Mutations of a minibinder against a Paenibacillus DinB family protein

The target is a DinB family protein from Paenibacillus, or possibly one domain of it. The site consists of helical surfaces and neighbouring loops, which an 88-residue minibinder meets mainly through its third and fourth helices. All structures and effects described here come from computation, with no experimental measurement.

Target sequence: MTQNQIDTLLLDYAALRDQLQQAIAGLSEDQLKWQAAPGVWSATEVLSHLADHHIVVGFRIRDILAGSTAQLPVFNQDEWVSSSRANEGRAQDILAFYGAYLTYNLLLLKRLSPSEWERTGVNFKGETVSVRDVIWGFIKHVHVHIGQIERIASAYVVV

Starting binder sequence: MSFTQEELARMSADEFEEVLERIVDEAIGSGRAAETEAALYELLEQWAKAARQAAYDGEDEEAVDNILGEVEVAPALRELIERLKRES

The predicted pose of the binder on its target:
């Protein structure tokens, strides 16, 4: 990776917390906790999933950098959301954790050399992935879920 | 009617709505509207879980469509259930 590519990836990663804040801005608690049907996530549950996934990504990049040859763990996303009763939480508490964990990860990522960004591990599907791939995929995944939150907000119906 | 996780993961939101419509069409006049309603909500939950898993597995365009479509299937299902009750 070039330094410009690294700097761009870091800026995109660093922006995620504020982008999530913008996605929920002005939503009431009723809107944040609204489930369109049984099994369809609320905006709060989507945020909790993003925080859960952030924990997993933080583990993955650290394990790669530490030289682990073990296959990276599978992530049971639905079971994490349900077993933690995510919709009983507050979106702002979730986002506060998200921002703090993002800062912690960003301190690490800013120290990486270009060659460390290209270090690889094996994901849960047996595919070879670099630190770069993990972070880039994480950013894309957050943007998908921002779109989901926006769709939930637009679909909200006051009876 | 039942589906495997794999079968559900392959269904777009539009294909899934067509499945829901067929189930409603077959149930009209059966005297089992409440049972059918419960089964349809269970099927939506199963499909939503499959869509989220497919999105996570890294299938960008199809995964995005499934994730973005799931919240909109819920009102479509409510309309179908209303029709089931009205015409049964």
């Amino acid at each position: 990776m070039t330094q410009n590519q690294i700097d761009t990836l870091l800026l995109d990663y660093a922006a995620l917390r504020d982008q999530l804040q913008q996605a929920i801005a002005g939503l009431s608690e009723d809107q944040l906790k609204w489930q369109a049907a049984p099994g369809v996530w609320s905006a709060t549950e989507v945020l909790s999933h993003l925080a859960d996934h952030h924990i997993v990504v933080g583990f993955r990049i650290r394990d790669i950098l530490a030289g682990s040859t073990a296959q990276l763990p599978v992530f049971n996303q639905d079971e994490w959301v349900s077993s933690s009763r995510a919709n009983e939480g507050r979106a702002q508490d979730i986002l506060a954790f998200y921002g703090a964990y993002l800062t912690y990860n960003l301190l690490l990522l800013k120290r990486l050399s270009p060659s460390e960004w290209e270090r690889t591990g094996v994901n849960f599907k047996g595919e070879t992935v670099s630190v770069r791939d993990v972070i880039w995929g994480f950013i894309k995944h957050v943007h998908v879920h921002i779109g989901q939150i926006e769709r939930i907000a637009s679909a909200y119906v006051v009876v | 009617m039942s589906f495997t996780q794999e079968e559900l993961a392959r269904m777009s939101a539009d294909e899934f709505e067509e499945v829901l419509e067929r189930i409603v069409d077959e149930a009209i006049g059966s005297g089992r509207a409440a049972e059918t309603e419960a089964a349809l909500y269970e099927l939506l939950e199963q499909w939503a879980k499959a869509a989220r898993q497919a999105a996570y597995d890294g299938e960008d365009e199809e995964a995005v469509d499934n994730i973005l479509g799931e919240v909109e299937v819920a009102p479509a299902l409510r309309e179908l259930i209303e029709r089931l009750k009205r015409e049964s």

Every mutation is in the binder. Each mutant is made from, and compared with, the best design so far, called the baseline.

1. R52V+V71G alters both helices. In helix 3, R52 forms a salt bridge with target D78, lies against W41 and makes hydrogen bonds involving G39 and Q77; in helix 4, V71 rests among target W34, R151, I152 and A155. The predicted binding outlook is strongly negative. No reliable pose emerges, plausibly because a polar anchor and a hydrophobic contact disappear together, though their shares cannot be separated.

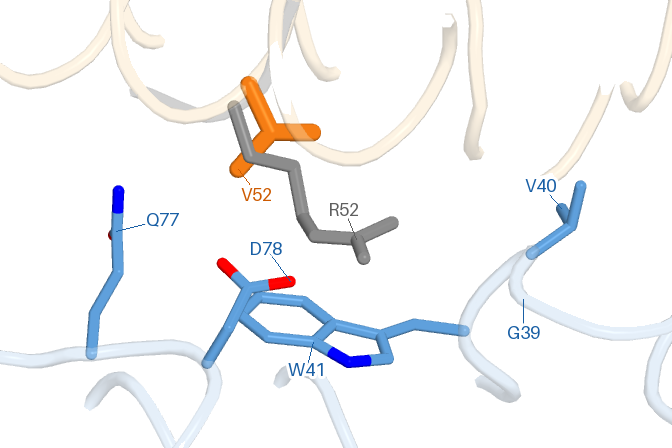
R52V near target G39, W41 and D78, with the mutant laid onto the earlier pose (old side chain gray, new orange, target residues blue). These views use one predicted model apiece and draw its polar contacts as dashes; the discussion ignores those that don't recur across predictions.

2. E70A shortens a helix 4 glutamate that leans on target V40. Predicted affinity holds steady, and the baseline is unchanged. Alanine only grazes V40, which suggests that this packing contributes little in the starting design.

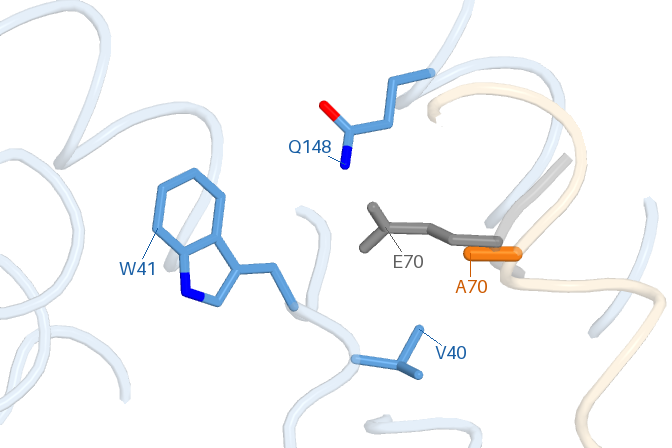
E70A with target V40, W41 and Q148.

3. E45Q+Q53Y changes two helix 3 residues: E45 lies against target G39, and Q53 brushes target Q77. The mutant is predicted to bind about as well as the baseline and is not kept. Q45 retains the G39 contact and Y53 reaches target F124, but binder Y56 leaves Q77 and binder V71 leaves R151. The gains and losses may cancel.

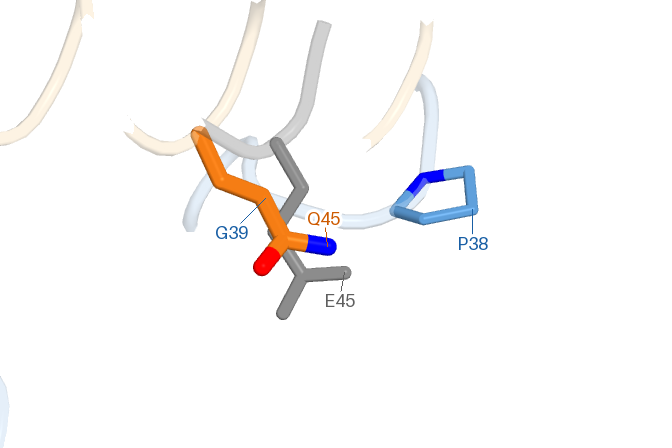
E45Q beside target P38 and G39.

4. I67V removes one methyl group from a helix 4 residue touching target V144 and Q148. The predicted outlook is positive, and this mutant becomes the baseline. Valine keeps only the Q148 contact, so the contacts do not explain the gain; a smaller side chain may let the helix settle more comfortably.

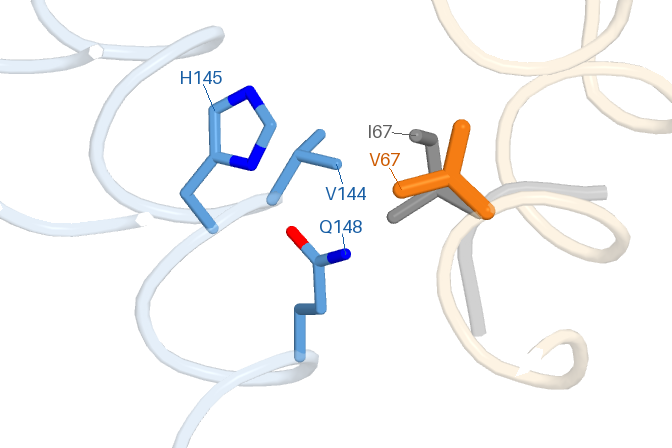
I67V with target V144, H145 and Q148.

5. E59I+E72D pairs a loop residue that skims target W136 and K140 with a helix 4 residue salt-bridged to target R151. Predicted affinity falls, and the mutant is set aside. I59 finds no stable partner, while D72 keeps the bridge. Either the loss of a negative charge near K140 or the shorter reach of aspartate could be responsible.

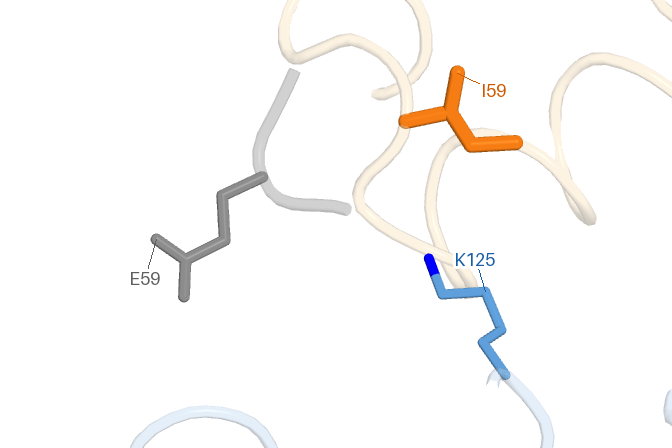
E59I near target K125, with the old binder laid onto the new pose.

6. L68E+P75L modifies helix 4, where L68 lies against target G147, Q148 and R151, its backbone hydrogen-bonded to the last, and P75 has no lasting target contact. The mutant is a better predicted binder, and both mutations are carried forward. E68 meets target V144 and L75 covers target W34. Binder Y56 gains H141, and binder V67 trades packing against Q148 for a backbone hydrogen bond to it and contact with V144. Replacing proline may regularise the helix while offering the tryptophan a hydrophobic partner, but neither mutation is tested alone.

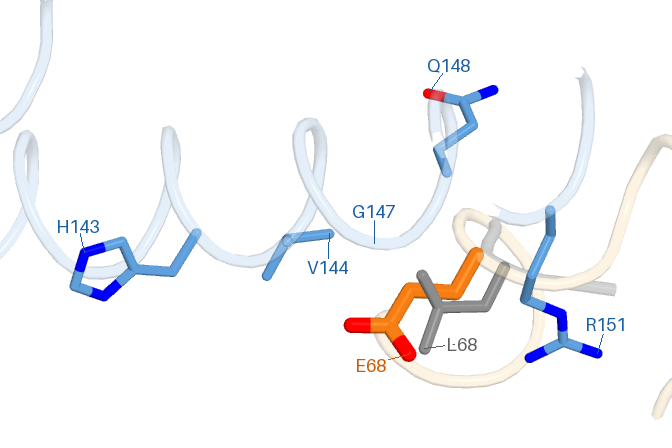
L68E with target V144, G147, Q148 and R151.

7. R52K+E72F replaces the residues that form salt bridges with target D78 and R151, respectively. The predicted outlook is negative, and the baseline stands. K52 retains only its contact with W41, and F72 lies on R151 and A155 without a charge to pair. Binder E70 also loses the hydrogen bond it now makes to the target W41 backbone. Lysine apparently cannot reproduce the bonding of arginine's branched guanidinium group, although either lost bridge could account for the decline.

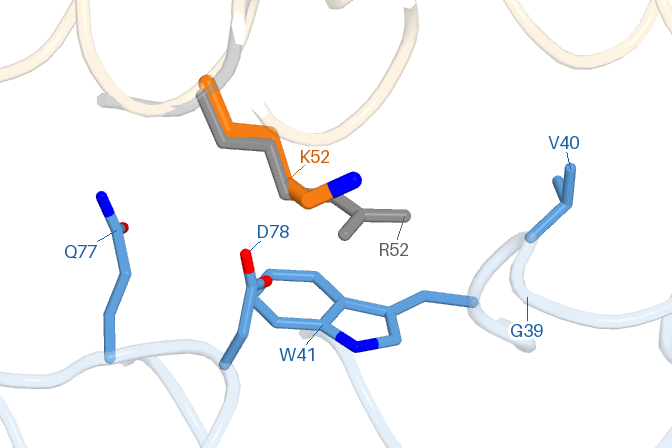
R52K with target G39, W41, Q77 and D78.

8. A74I+L75M changes neighbours in helix 4: A74 sits against target A36 and V40, and L75 against W34. Modelled affinity drops, so neither is retained. I74 adds target A37 and M75 stays on W34, but binder R52 loses its hydrogen bonds with G39 and Q77, and binder K49 its bridge to target E79. Extra bulk against this target loop may disturb the seating of helix 3.

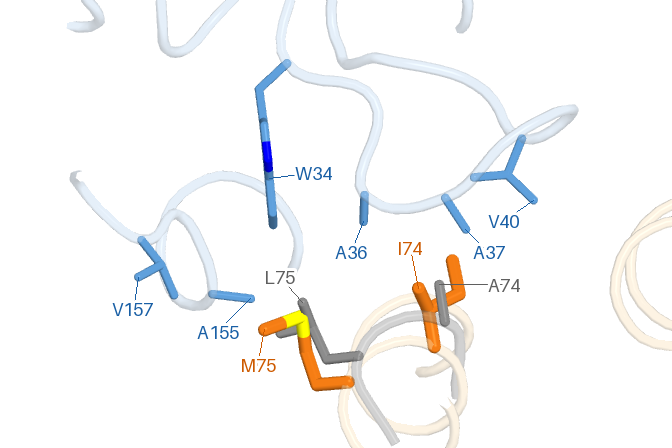
A74I+L75M with target W34, A36, A37 and V40.

9. E68D removes a methylene group from the glutamate touching target V144. The mutant is predicted to bind far more weakly than the baseline and is dropped. D68 contacts target R151 instead, including through a backbone hydrogen bond, and binder V67 loses its bond to Q148. With the charge unchanged, the likely causes are aspartate's scant nonpolar surface for V144 and its poor fit in helices.

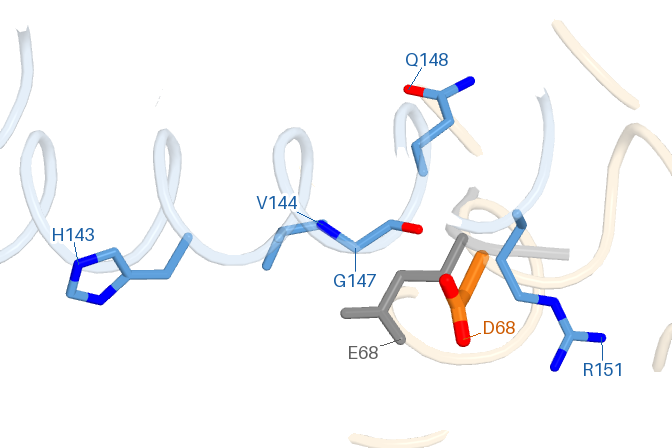
E68D with target V144, G147, Q148 and R151.

10. Y56W+E68D combines that mutation with a larger ring in helix 3, where Y56 nestles among target H53, F75, Q77, F124 and H141 and hydrogen-bonds to R60. The predicted outlook is negative, though less so than for E68D alone, and the baseline remains. W56 touches only R60 and F124, while D68 now forms a salt bridge with R151 and binder D57 forms one with target K125. These bridges may soften the loss, which cannot simply be blamed on tryptophan.

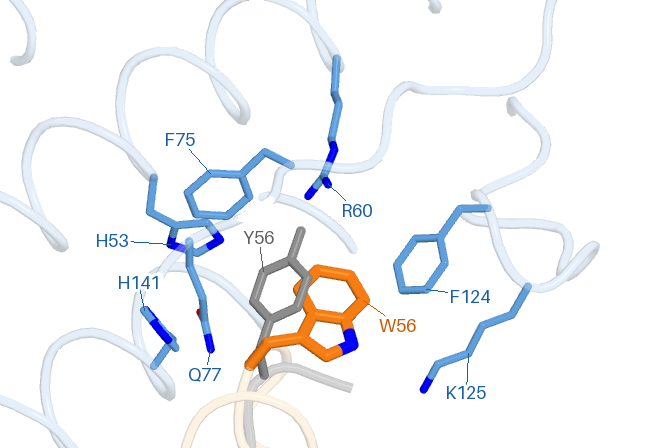
Y56W with target H53, R60, F75, F124 and H141.

11. R52W+V71F puts aromatic rings in place of the arginine bonded to target G39, Q77 and D78 and the valine lodged among target W34, R151, I152 and A155. Predicted affinity falls sharply, and the mutant is discarded. The complex has no dependable pose. Tryptophan cannot supply the salt bridge and phenylalanine may crowd the valine's site, but the two effects are confounded.

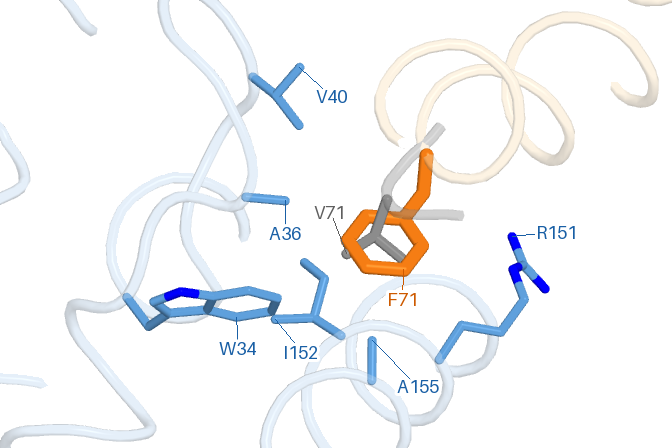
V71F with target W34, R151, I152 and A155.

12. E72R reverses the charge of a residue that rests on target R151 and pairs with it. The mutant is a poorer predicted binder and is not adopted. R72 makes no persistent target contact, binder E68 leaves V144, and binder Y56 leaves H141. Repulsion between the arginines is a reasonable explanation, and this single mutation supports keeping an acid here.

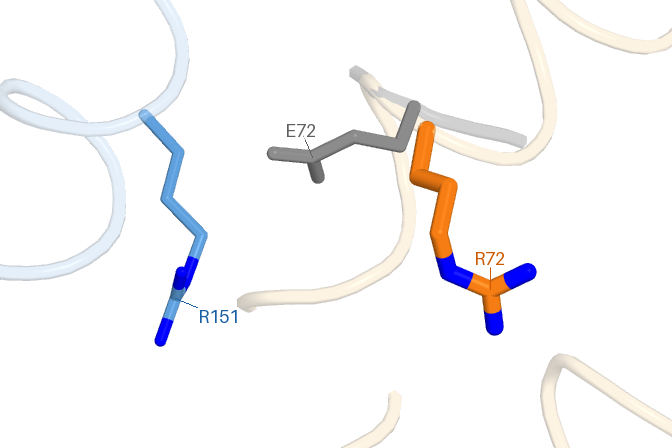
E72R and target R151.

13. R52T changes only the arginine that links target G39, W41, Q77 and D78. The predicted outlook is strongly negative, leaving the baseline in place. Threonine merely brushes Q77, and hydrogen bonds elsewhere vanish, from binder D57 to K125, V67 to Q148 and E70 to W41. The arginine thus appears to position much of the interface, and losing it could alone account for the large declines in mutants 1 and 11.

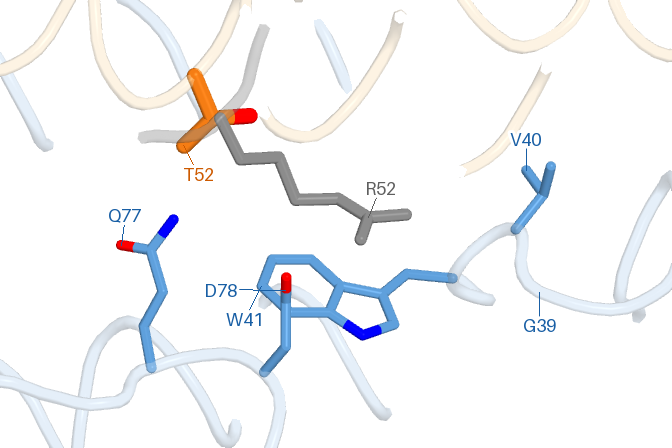
R52T with target G39, W41, Q77 and D78.

14. Y56L+V64A trims both the tyrosine in the pocket around target H53 and F75 and a helix 4 valine resting on target V144. Predicted affinity rises, and the pair enters the baseline. L56 keeps H53, F75, Q77 and H141 while giving up F124 and the R60 hydrogen bond, and A64 still touches V144. Smaller hydrophobic side chains may fit more closely, but no new contact explains the gain and neither mutation can claim it alone.

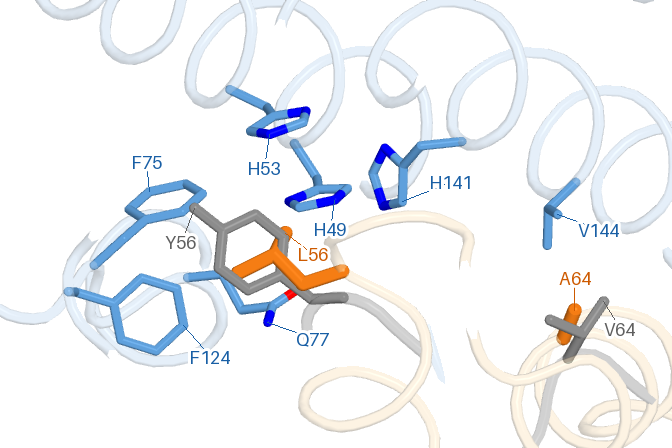
Y56L+V64A with target H53, F75, Q77, H141 and V144.

15. E45R+E70R reverses two charges: E45 lies against target G39, while E70 touches target V40 and hydrogen-bonds to the W41 backbone. The mutant is predicted to be a much weaker binder and is rejected. R45 scarcely reaches G39, R70 only grazes Q148, and binder R52 loses its bond to G39. Since Q45 and A70 were tolerated earlier, added bulk or positive charge near R52 seems a likelier cause than removal of the acids alone.

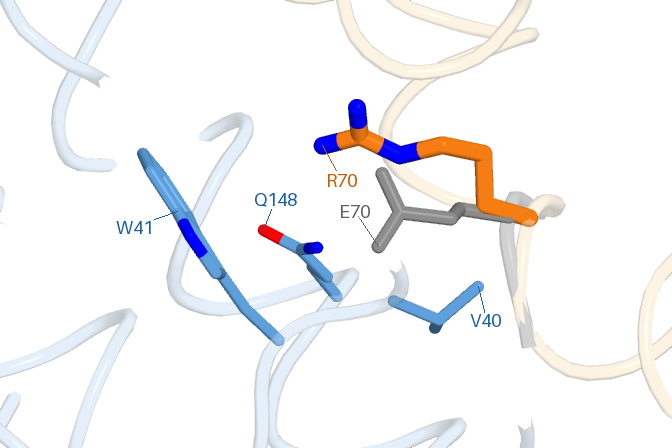
E70R with target V40, W41 and Q148.

16. E68V+R78G replaces a glutamate now touching target V144 and G147 and a helix 4 arginine hydrogen-bonded to the target A36 backbone. The predicted outlook is neutral, and the baseline is kept. V68 holds both contacts and adds R151, whereas G78 loses touch with the target. Unless the effects offset each other, neither the charge at binder position 68 nor the bond from 78 is essential.

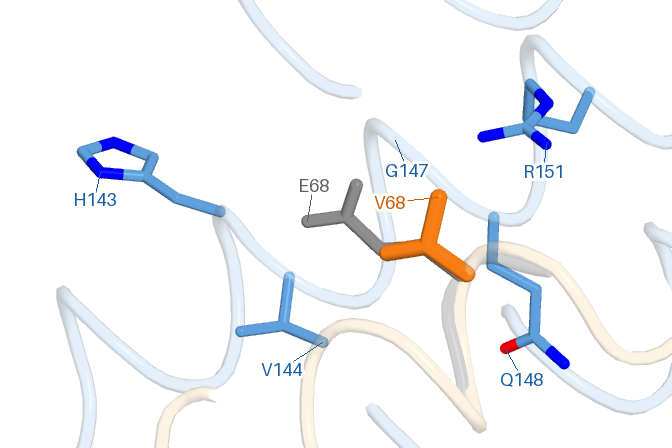
E68V with target V144, G147 and R151.

17. R52Y+V71Y places tyrosines at the arginine paired with target D78 and the valine seated by target W34 and I152. Modelled affinity falls steeply, and the mutant is not retained. The binder shifts: both tyrosines hydrogen-bond to target Q148, and Y71 also contacts A36, V40, W41 and I152. Binder L56 leaves target H53 and F75, and binder A64 leaves V144. The new bonds apparently cannot compensate for the lost arginine network and displaced packing.

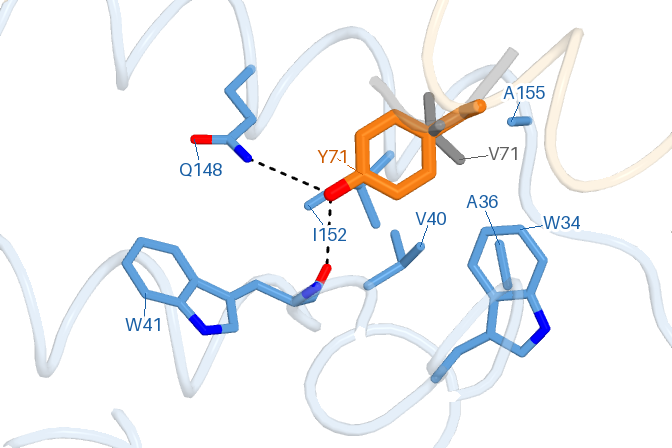
V71Y with target W34, A36, V40, W41, Q148 and I152.

The best design overall is mutant 14, which carries Y56L+V64A+I67V+L68E+P75L. It has a confidently modelled interface and is predicted to bind far better than the starting design.

Final binder sequence: MSFTQEELARMSADEFEEVLERIVDEAIGSGRAAETEAALYELLEQWAKAARQAALDGEDEEAADNVEGEVEVALALRELIERLKRES

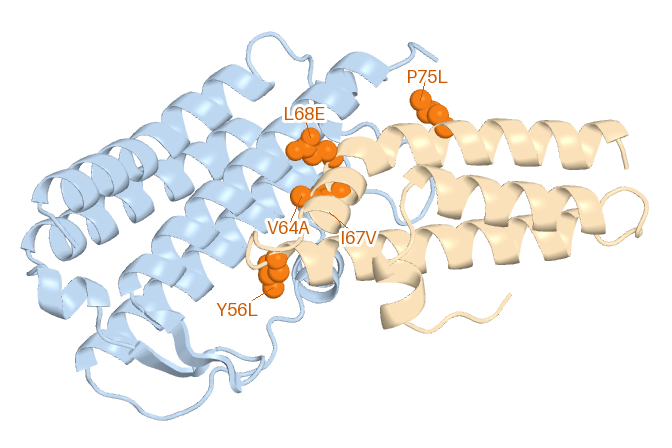
The final complex, with the target pale blue, the binder pale orange and side chains that differ from the start shown as orange spheres.

Against this target, the predictions most clearly favor arginine at binder position 52, engaging target G39, W41, Q77 and D78, and they support glutamate at 72 opposite target R151. Around these, they favor compact hydrophobic side chains: leucine at 56 by target H53 and F75, alanine at 64 and valine at 67 against V144, and leucine at 75 on W34. Valine at 71 and alanine at 74 are best retained, although both were changed only alongside other residues. Position 68 appears to accept glutamate or valine, each of which reaches V144.

The predictions disfavor replacing binder R52, aspartate at 68 and arginine at 72. With less certainty, because the evidence comes from paired mutations, they also disfavor glycine or aromatic rings at 71, added bulk at 74, and arginines at 45 and 70.